The starting design was a 91-residue minibinder that laid two of its helices, the second and the fourth, against a DUF2188 domain-containing protein from Cryobacterium glaciale.

Target sequence: MATGDISTYNEDGTWKSAVEGSSRAAHVGGTKAEQQAIGKDLAKGRRVEHTVRNLNGQIAQKNSYGNDAYPPAG

Starting binder sequence: SEKRKLVRRLKRLLAALIKKTKDKKIKNIFKNNRKKARKVVGKVVSVADFRRRLAAIEKAAKNGESDLEIAEMIEALYNHVANEAEAASHD

Backbone model:
């Protein structure tokens, strides 16, 4: 998972969406469906990948909302 | 109404799960789902499909499926309702 990607997961009974590389969740609360929708919107706006995890931690869904990256300059 | 009866039925299931569940994390998931039950049922497009899916969850709980599996089934039910409602709004 690359820095800036969005993950939606459950931590200690709470659904969260976080930007990879951030020390805290960008959004918290609601049902899986509600938080998954929030995480999707974040990923679409940032044009990054969105990963949704089941309660057991396994990836349930993964979607890319950006174009393939160009090779890094230099 | 049928939706009002479904709200009561879903809340009763969740109340029972909250009472019996020992894992605090899963208990919190059930509490949150109960808090959202009326909103979710209000979005239901197919009442018959929702009722069928809810009955399957009730049966799984009665048959002693793990609390984690039941929680996943309830979250999947809520996802189904959200997806159903989204599809209907795009027509």
């Amino acid at each position: 998972m690359a820095t800036g990607d969005i993950s939606t997961y459950n931590e200690d009974g709470t659904w969260k969406s976080a930007v990879e590389g951030s020390s805290r969740a960008a959004h918290v609360g609601g049902t899986k469906a509600e938080q998954q929708a929030i995480g999707k919107d974040l990923a679409k706006g940032r044009r990054v990948e969105h990963t949704v995890r089941n309660l057991n931690g396994q990836i349930a869904q993964k979607n890319s909302y950006g174009n393939d990256a160009y090779p890094p300059a230099g | 109404s049928e939706k009002r009866k479904l709200v009561r039925r879903l809340k009763r299931l969740l109340a029972a799960l909250i009472k019996k569940t020992k894992d605090k994390k899963i208990k919190n998931i059930f509490k949150n789902n109960r808090k959202k039950a009326r909103k979710v049922v209000g979005k239901v497009v197919s009442v018959a499909d929702f009722r069928r899916r809810l009955a399957a969850i009730e049966k799984a709980a009665k048959n002693g499926e793990s609390d984690l599996e039941i929680a996943e089934m309830i979250e999947a039910l809520y996802n189904h309702v959200a997806n159903e409602a989204e599809a209907a709004s795009h027509d």

On binder helix 2, K25 rested against target D12, and I29 lay between target G13 and L55. Further along, the binder's N32 hydrogen-bonded to the backbone of target G30, and its K36 and K39 formed salt bridges with target E34.

On binder helix 4, L68 and E72 met target L55, with E72 also bonding to its backbone. E75 hydrogen-bonded to target W15 and the backbone of target K32, Y78 leaned on target T31, and N79 bonded to the backbone of target A33.

All structures and outcomes here were computed, not measured, and real binding may differ. Each mutant carried one or two swaps in the binder and was compared with the template, the best design up to that point.

## Mutant 1: N33A/N79D

The N33A/N79D mutant looked, in prediction, like a far worse binder than the template. Binder N33 had only grazed target T31, whereas N79 had bonded to the backbone of target A33. The mutant could not be placed reliably. Aspartate adds a charge and lacks asparagine's hydrogen-bond donor, which may have mattered, but the two swaps were not separated.

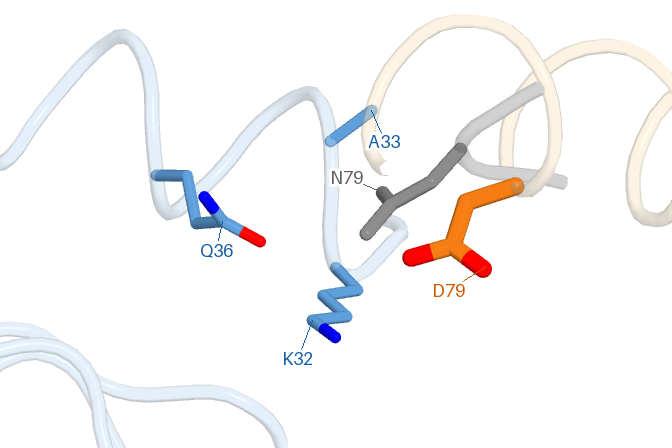
N79D beside target K32, A33 and Q36, with the old side chain in gray, the new one in orange and target residues in blue. Here and below, any dashes link polar atoms that lie close in one sampled model; the discussion ignores those that don't recur across predictions.

## Mutant 2: K25R/N28K

Predicted binding improved with K25R/N28K. R25 kept the lysine's contact with target D12 and also reached target G13. Binder N28 had merely brushed G13, but K28 settled against it and hydrogen-bonded to target T14. Longer reach toward this acidic loop plausibly helped, though neither swap could be credited alone. Both entered the template.

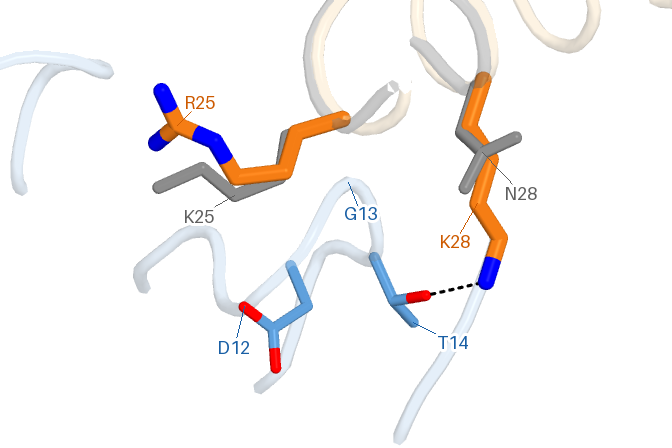
K25R and N28K with target D12, G13 and T14.

## Mutant 3: K28R/E75Q

Modelled engagement of the target waned sharply with K28R/E75Q, and no dependable pose emerged. Binder K28 had bonded to target T14, and E75 to target W15 and the K32 backbone. The tryptophan and backbone NH groups are donors, so a carboxylate may suit them better than glutamine's neutral amide.

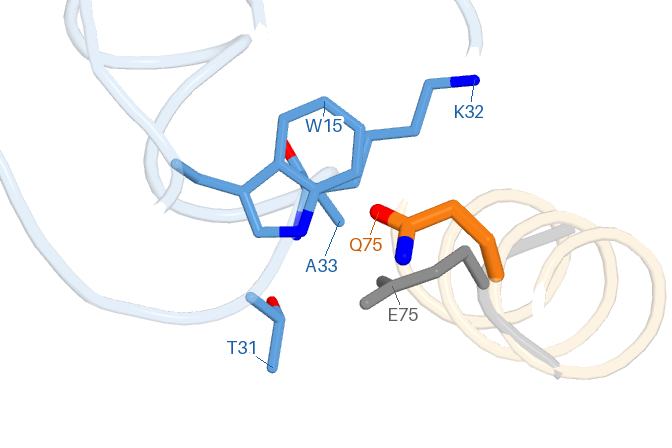
E75Q, laid onto the template's pose, with target W15, T31, K32 and A33.

## Mutant 4: I29V/E75A

The I29V/E75A mutant was predicted to be a much poorer binder than the template, and its position on the target was uncertain. Valine trimmed one carbon from the side chain between target G13 and L55. Alanine removed the group that had bonded to target W15 and K32, chemically the more drastic change.

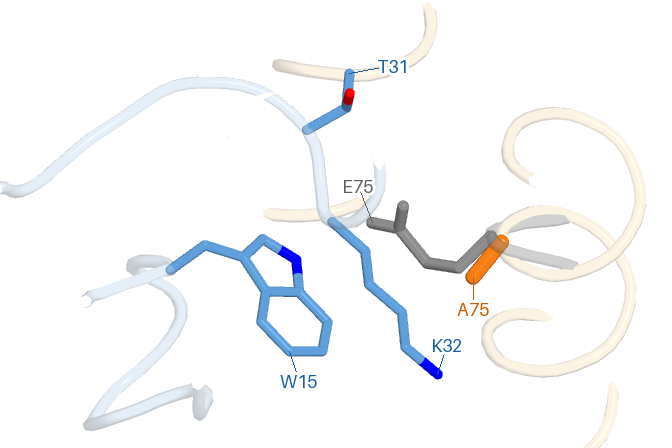
E75A, overlaid on the template's pose, with target W15, T31 and K32.

## Mutant 5: E72W/Y78R

Binding-wise, E72W/Y78R was predicted to be severely impaired, with no convincing docked arrangement. Binder E72 had lain along target N54 and L55 and bonded to the L55 backbone, while Y78 had covered target T31. A bulky ring replaced the carboxylate and a charged chain replaced the tyrosine, and either could have been responsible.

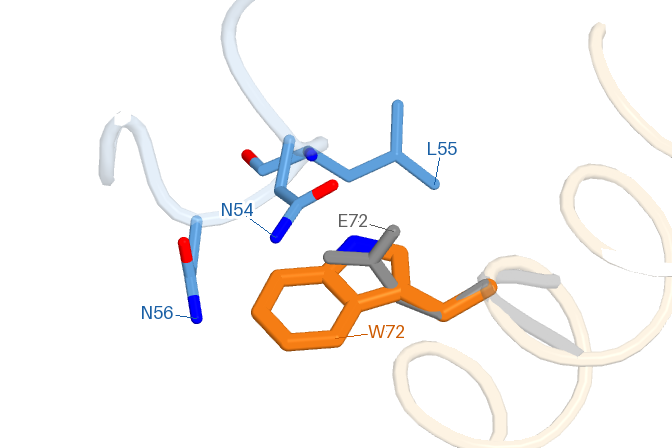
E72W, set on the template's pose, with target N54, L55 and N56.

## Mutant 6: R25I/I29F

Computed engagement fell steeply with R25I/I29F, leaving no trustworthy pose. Isoleucine at binder position 25 gave up the positive charge beside target D12. Phenylalanine at 29 put a rigid ring where a smaller side chain had fitted between target G13 and L55. Lost charge, crowding or both might explain the result.

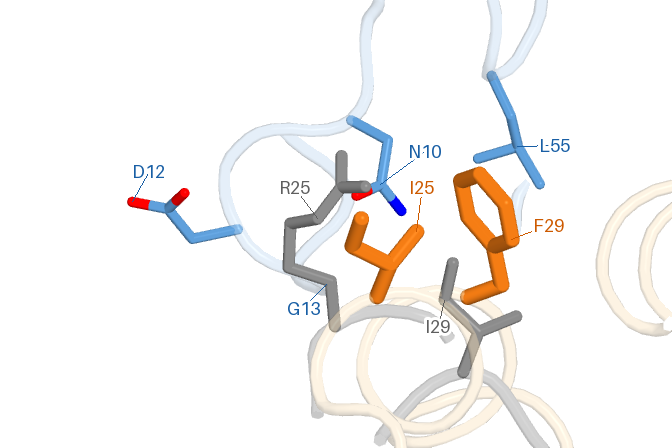
R25I and I29F, laid onto the template's pose, with target N10, D12, G13 and L55.

## Mutant 7: I29Y

The I29Y mutant looked far worse than the template in the model, and it could not be docked with confidence. This time the swap stood alone. Binder I29 had touched target G13, and a glycine lets a neighbour come right up to the backbone. Such a close fit probably left no room for an aromatic ring.

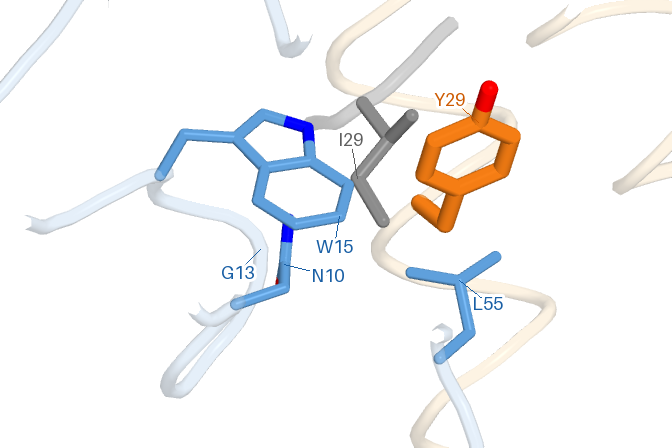
I29Y with target N10, G13, W15 and L55.

## Mutant 8: N79M

Binding was predicted to improve with N79M. In the template, binder N79 had hydrogen-bonded to target Q36 and the A33 backbone. Methionine gave up those bonds and instead nestled against target K32, A33 and Q36. The alanine methyl and the carbon stems of lysine and glutamine offer a nonpolar patch, and covering it was apparently worth more than the bonds. M79 joined the template.

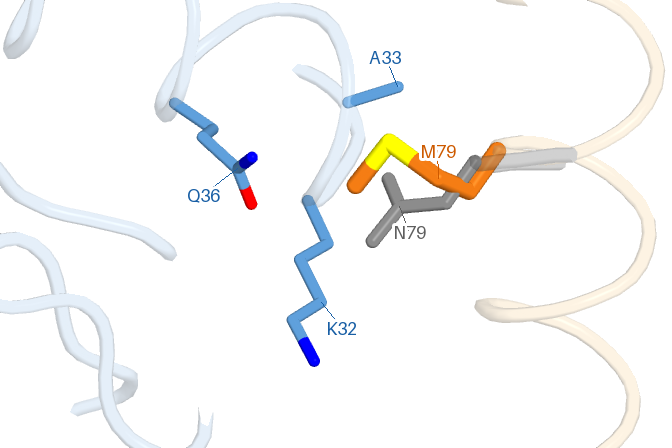
N79M with target K32, A33 and Q36.

## Mutant 9: K28L/E72L

Predicted engagement dropped heavily with K28L/E72L, and the binder found no settled placement. Leucine could reproduce neither the bond from binder K28 to target T14 nor the one from E72 to the target L55 backbone. Trading polar for nonpolar had paid at position 79, but it did not for this pair.

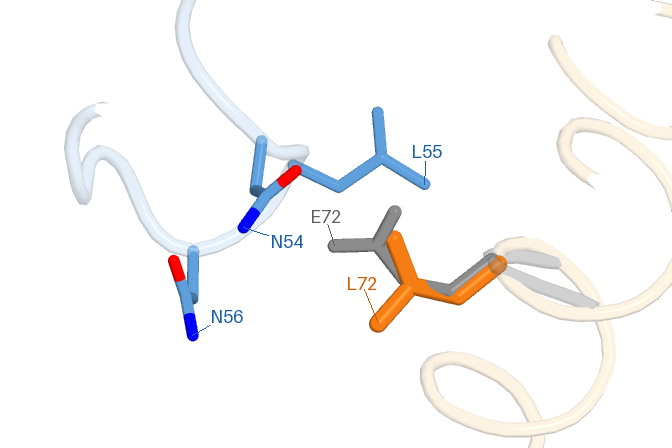
E72L, overlaid on the template's pose, with target N54, L55 and N56.

## Mutant 10: K28R

The K28R mutant looked like neither a better nor a worse binder than the template in prediction. Arginine stayed against target G13 but exchanged the bond to target T14 for a salt bridge and a backbone hydrogen bond with target D12. The trade seemed even, and K28 was kept. This pointed to E75Q as the likely trouble in mutant 3, although the template had since changed.

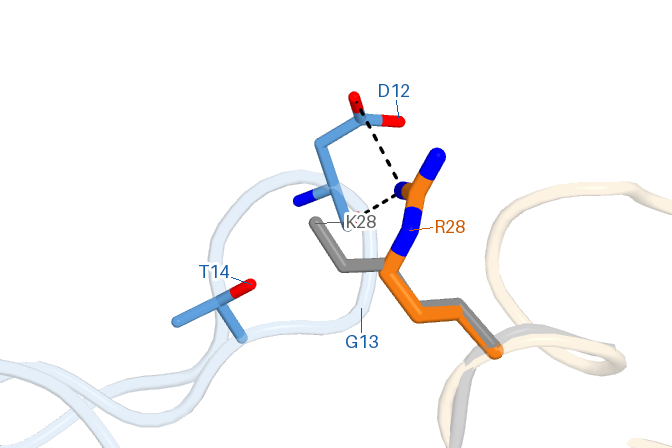
K28R with target D12, G13 and T14.

## Mutant 11: R25M

Binding-wise, R25M was predicted to be impaired. In this template, binder R25 touched target D12 and hydrogen-bonded to the backbone of target L55. Methionine kept only the D12 contact, and binder I29 also lost touch with target N10. Length alone was seemingly not enough here without arginine's charged, hydrogen-bonding tip.

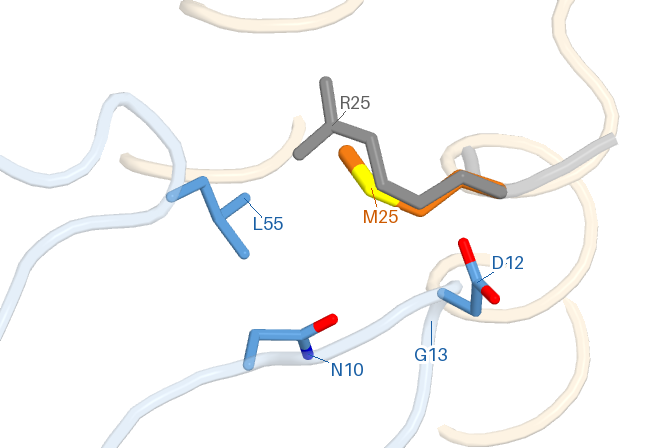
R25M with target N10, D12, G13 and L55.

## Mutant 12: R25S/E72I

Modelled engagement weakened greatly with R25S/E72I, and no reliable complex formed. Binder R25 and E72 had both bonded to the backbone of target L55, one from each helix. Serine was probably too short to do so and isoleucine had no polar group, so that loop may have been released from both sides.

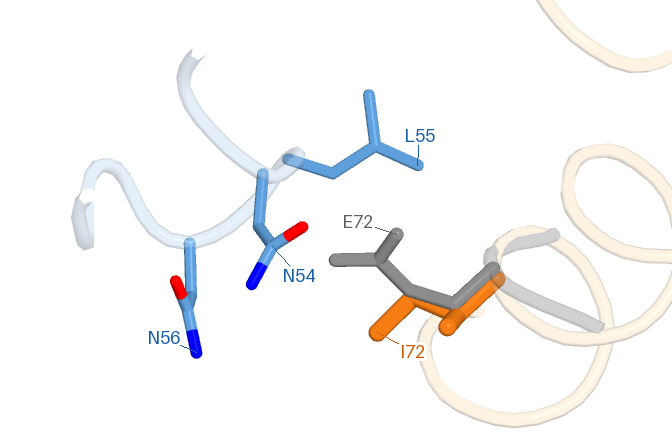
E72I, set on the template's pose, with target N54, L55 and N56.

## Mutant 13: E75Y

The E75Y mutant was expected to bind far worse than the template, and its pose was unresolved. Binder E75 had fitted against target W15 and K32 while bonding to both. Tyrosine is larger, uncharged and a weaker acceptor. Together with the glutamine and alanine mutants, this suggested that the site needed the carboxylate itself.

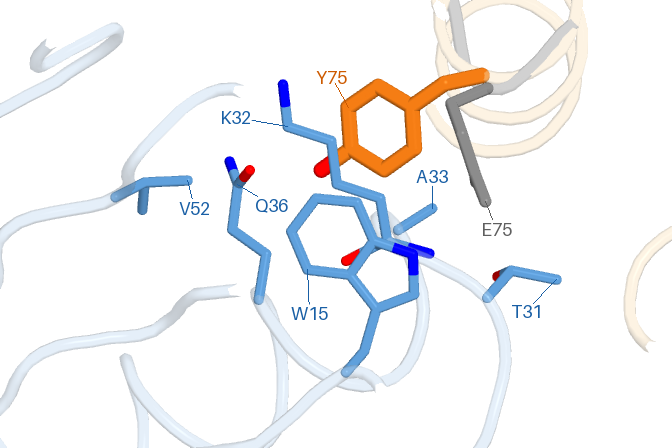
E75Y, laid onto the template's pose, with target W15, T31, K32, A33, Q36 and V52.

## Mutant 14: E72D/E75P

Predicted binding was badly impaired by E72D/E75P, with no credible placement on the target. Aspartate kept the charge at binder position 72 but shortened its reach toward target L55. Proline removed the group that bonded to target W15 and K32 and may also have distorted helix 4. The pair therefore said little about aspartate alone.

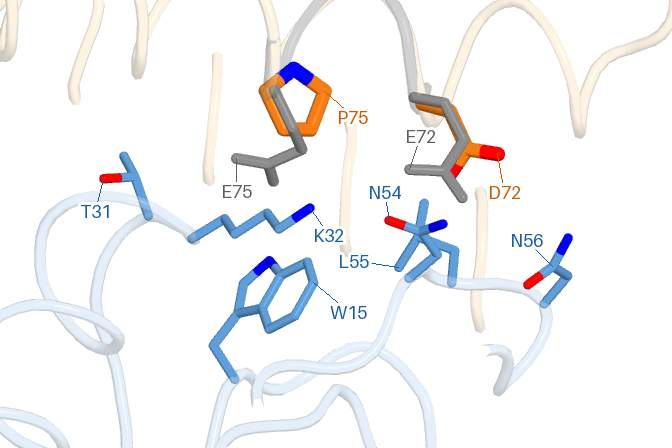
E72D and E75P, overlaid on the template's pose, with target W15, T31, K32, N54, L55 and N56.

## Mutant 15: K36R/L68F

Computed engagement waned markedly with K36R/L68F. Binder R36 still lay against target T31 and E34 and kept the salt bridge to E34. F68 only skimmed target L55, as L68 had in this template. These contacts did not explain the loss.

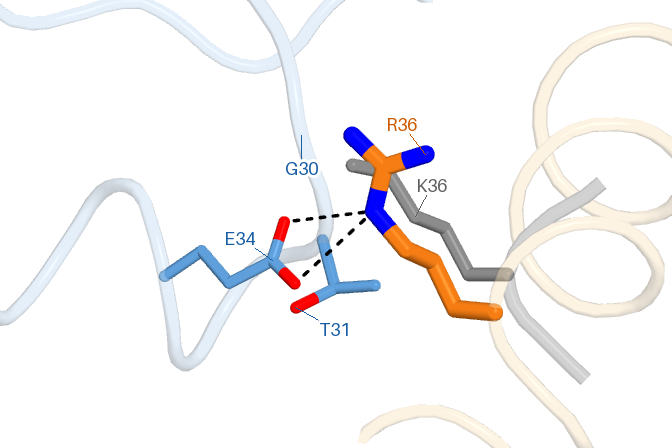
K36R with target G30, T31 and E34.

## Mutant 16: I29Q

The I29Q mutant looked like a much worse binder than the template in the model, and it had no well-defined pose. Binder I29 had been tucked among target N10, G13 and L55. Glutamine is far less bulky than tyrosine yet also failed, suggesting that this spot wanted a nonpolar side chain as well as a compact one.

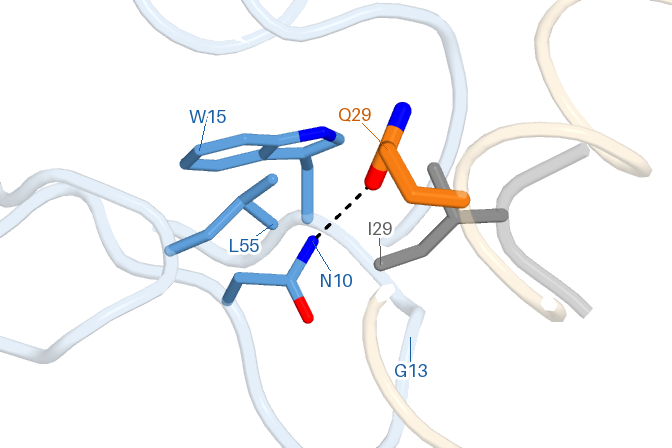
I29Q with target N10, G13, W15 and L55.

## Mutant 17: I29V/D91Q

Binding-wise, I29V/D91Q was predicted to be improved. Valine held on to target G13 and L55 but no longer touched N10, and binder E72 gained a hydrogen bond to the backbone of target N56. Position 91, the binder's last residue, had no lasting target contact before or after.

The smaller valine may have let the helices settle more snugly, though a contribution from D91Q could not be excluded. Both swaps entered the template. Valine's presence here also made E75A the likelier cause of the loss in mutant 4.

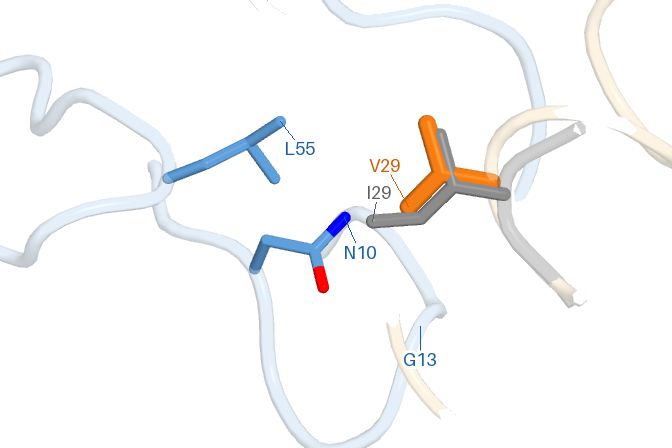
I29V with target N10, G13 and L55.

## Mutant 18: K28V/E72K

Predicted engagement fell away sharply with K28V/E72K, and the binder could not be located confidently. Valine could not make binder K28's bond to target T14. Lysine at 72 reversed the charge and put a donor where glutamate had presumably accepted hydrogen bonds from the backbone of target L55 and N56.

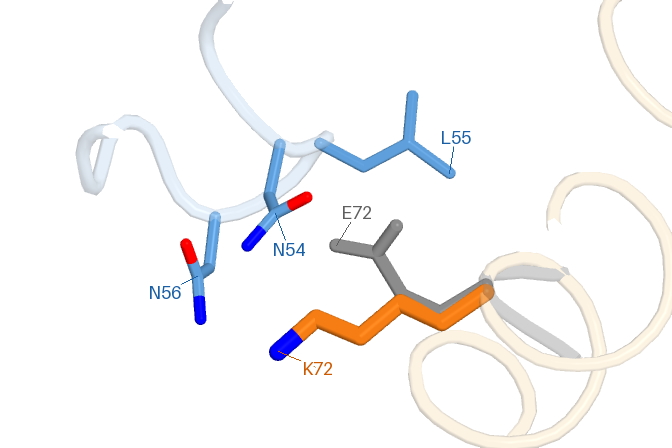
E72K, set on the template's pose, with target N54, L55 and N56.

## Mutant 19: E72M

The E72M mutant looked far worse than the template in prediction, again without a dependable pose. Methionine roughly matches glutamate in length but could not replace its bonds to the backbone of target L55 and N56. This single swap suggested that binder E72 mattered for its carboxylate, consistent with the losses in every paired swap there.

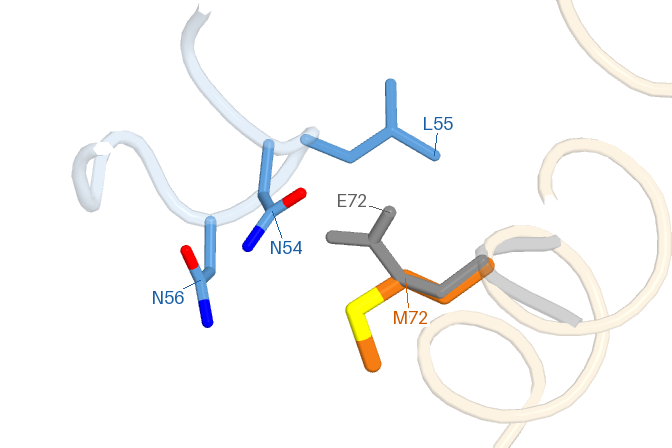
E72M, laid onto the template's pose, with target N54, L55 and N56.

## What the target wants from a binder

The best design overall was mutant 17, carrying K25R/N28K/I29V/N79M/D91Q relative to the start. It was predicted to bind far better than the starting design, with a confidently modelled interface.

Final binder sequence: SEKRKLVRRLKRLLAALIKKTKDKRIKKVFKNNRKKARKVVGKVVSVADFRRRLAAIEKAAKNGESDLEIAEMIEALYMHVANEAEAASHQ

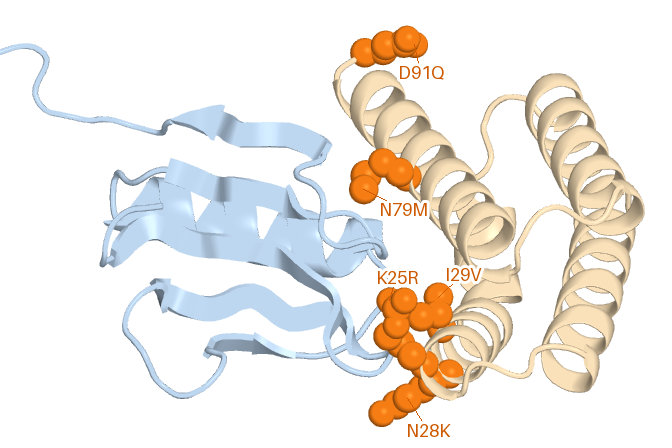
The whole final complex, with the target in pale blue, the binder in pale orange and side chains that differ from the start as orange spheres.

On binder helix 4, the predictions favored two glutamates facing target hydrogen-bond donors: E72 at the backbone of L55 and N56, and E75 at W15 and the K32 backbone. Every mutant that replaced either fared far worse. At binder position 79 they favored a flexible nonpolar methionine over asparagine, covering target K32, A33 and Q36.

On helix 2, they favored long basic side chains beside the target's D12 loop, with arginine at 25 and either lysine or arginine at 28. Position 29 called for a compact, branched, nonpolar residue between target G13 and L55, valine in the best design. Binder N32, K36, L68 and Y78 completed the interface, but none was tested alone.

The predictions argued against aromatic or polar residues at 29, against removing the basic tip at 25, and above all against giving up the glutamates at 72 and 75.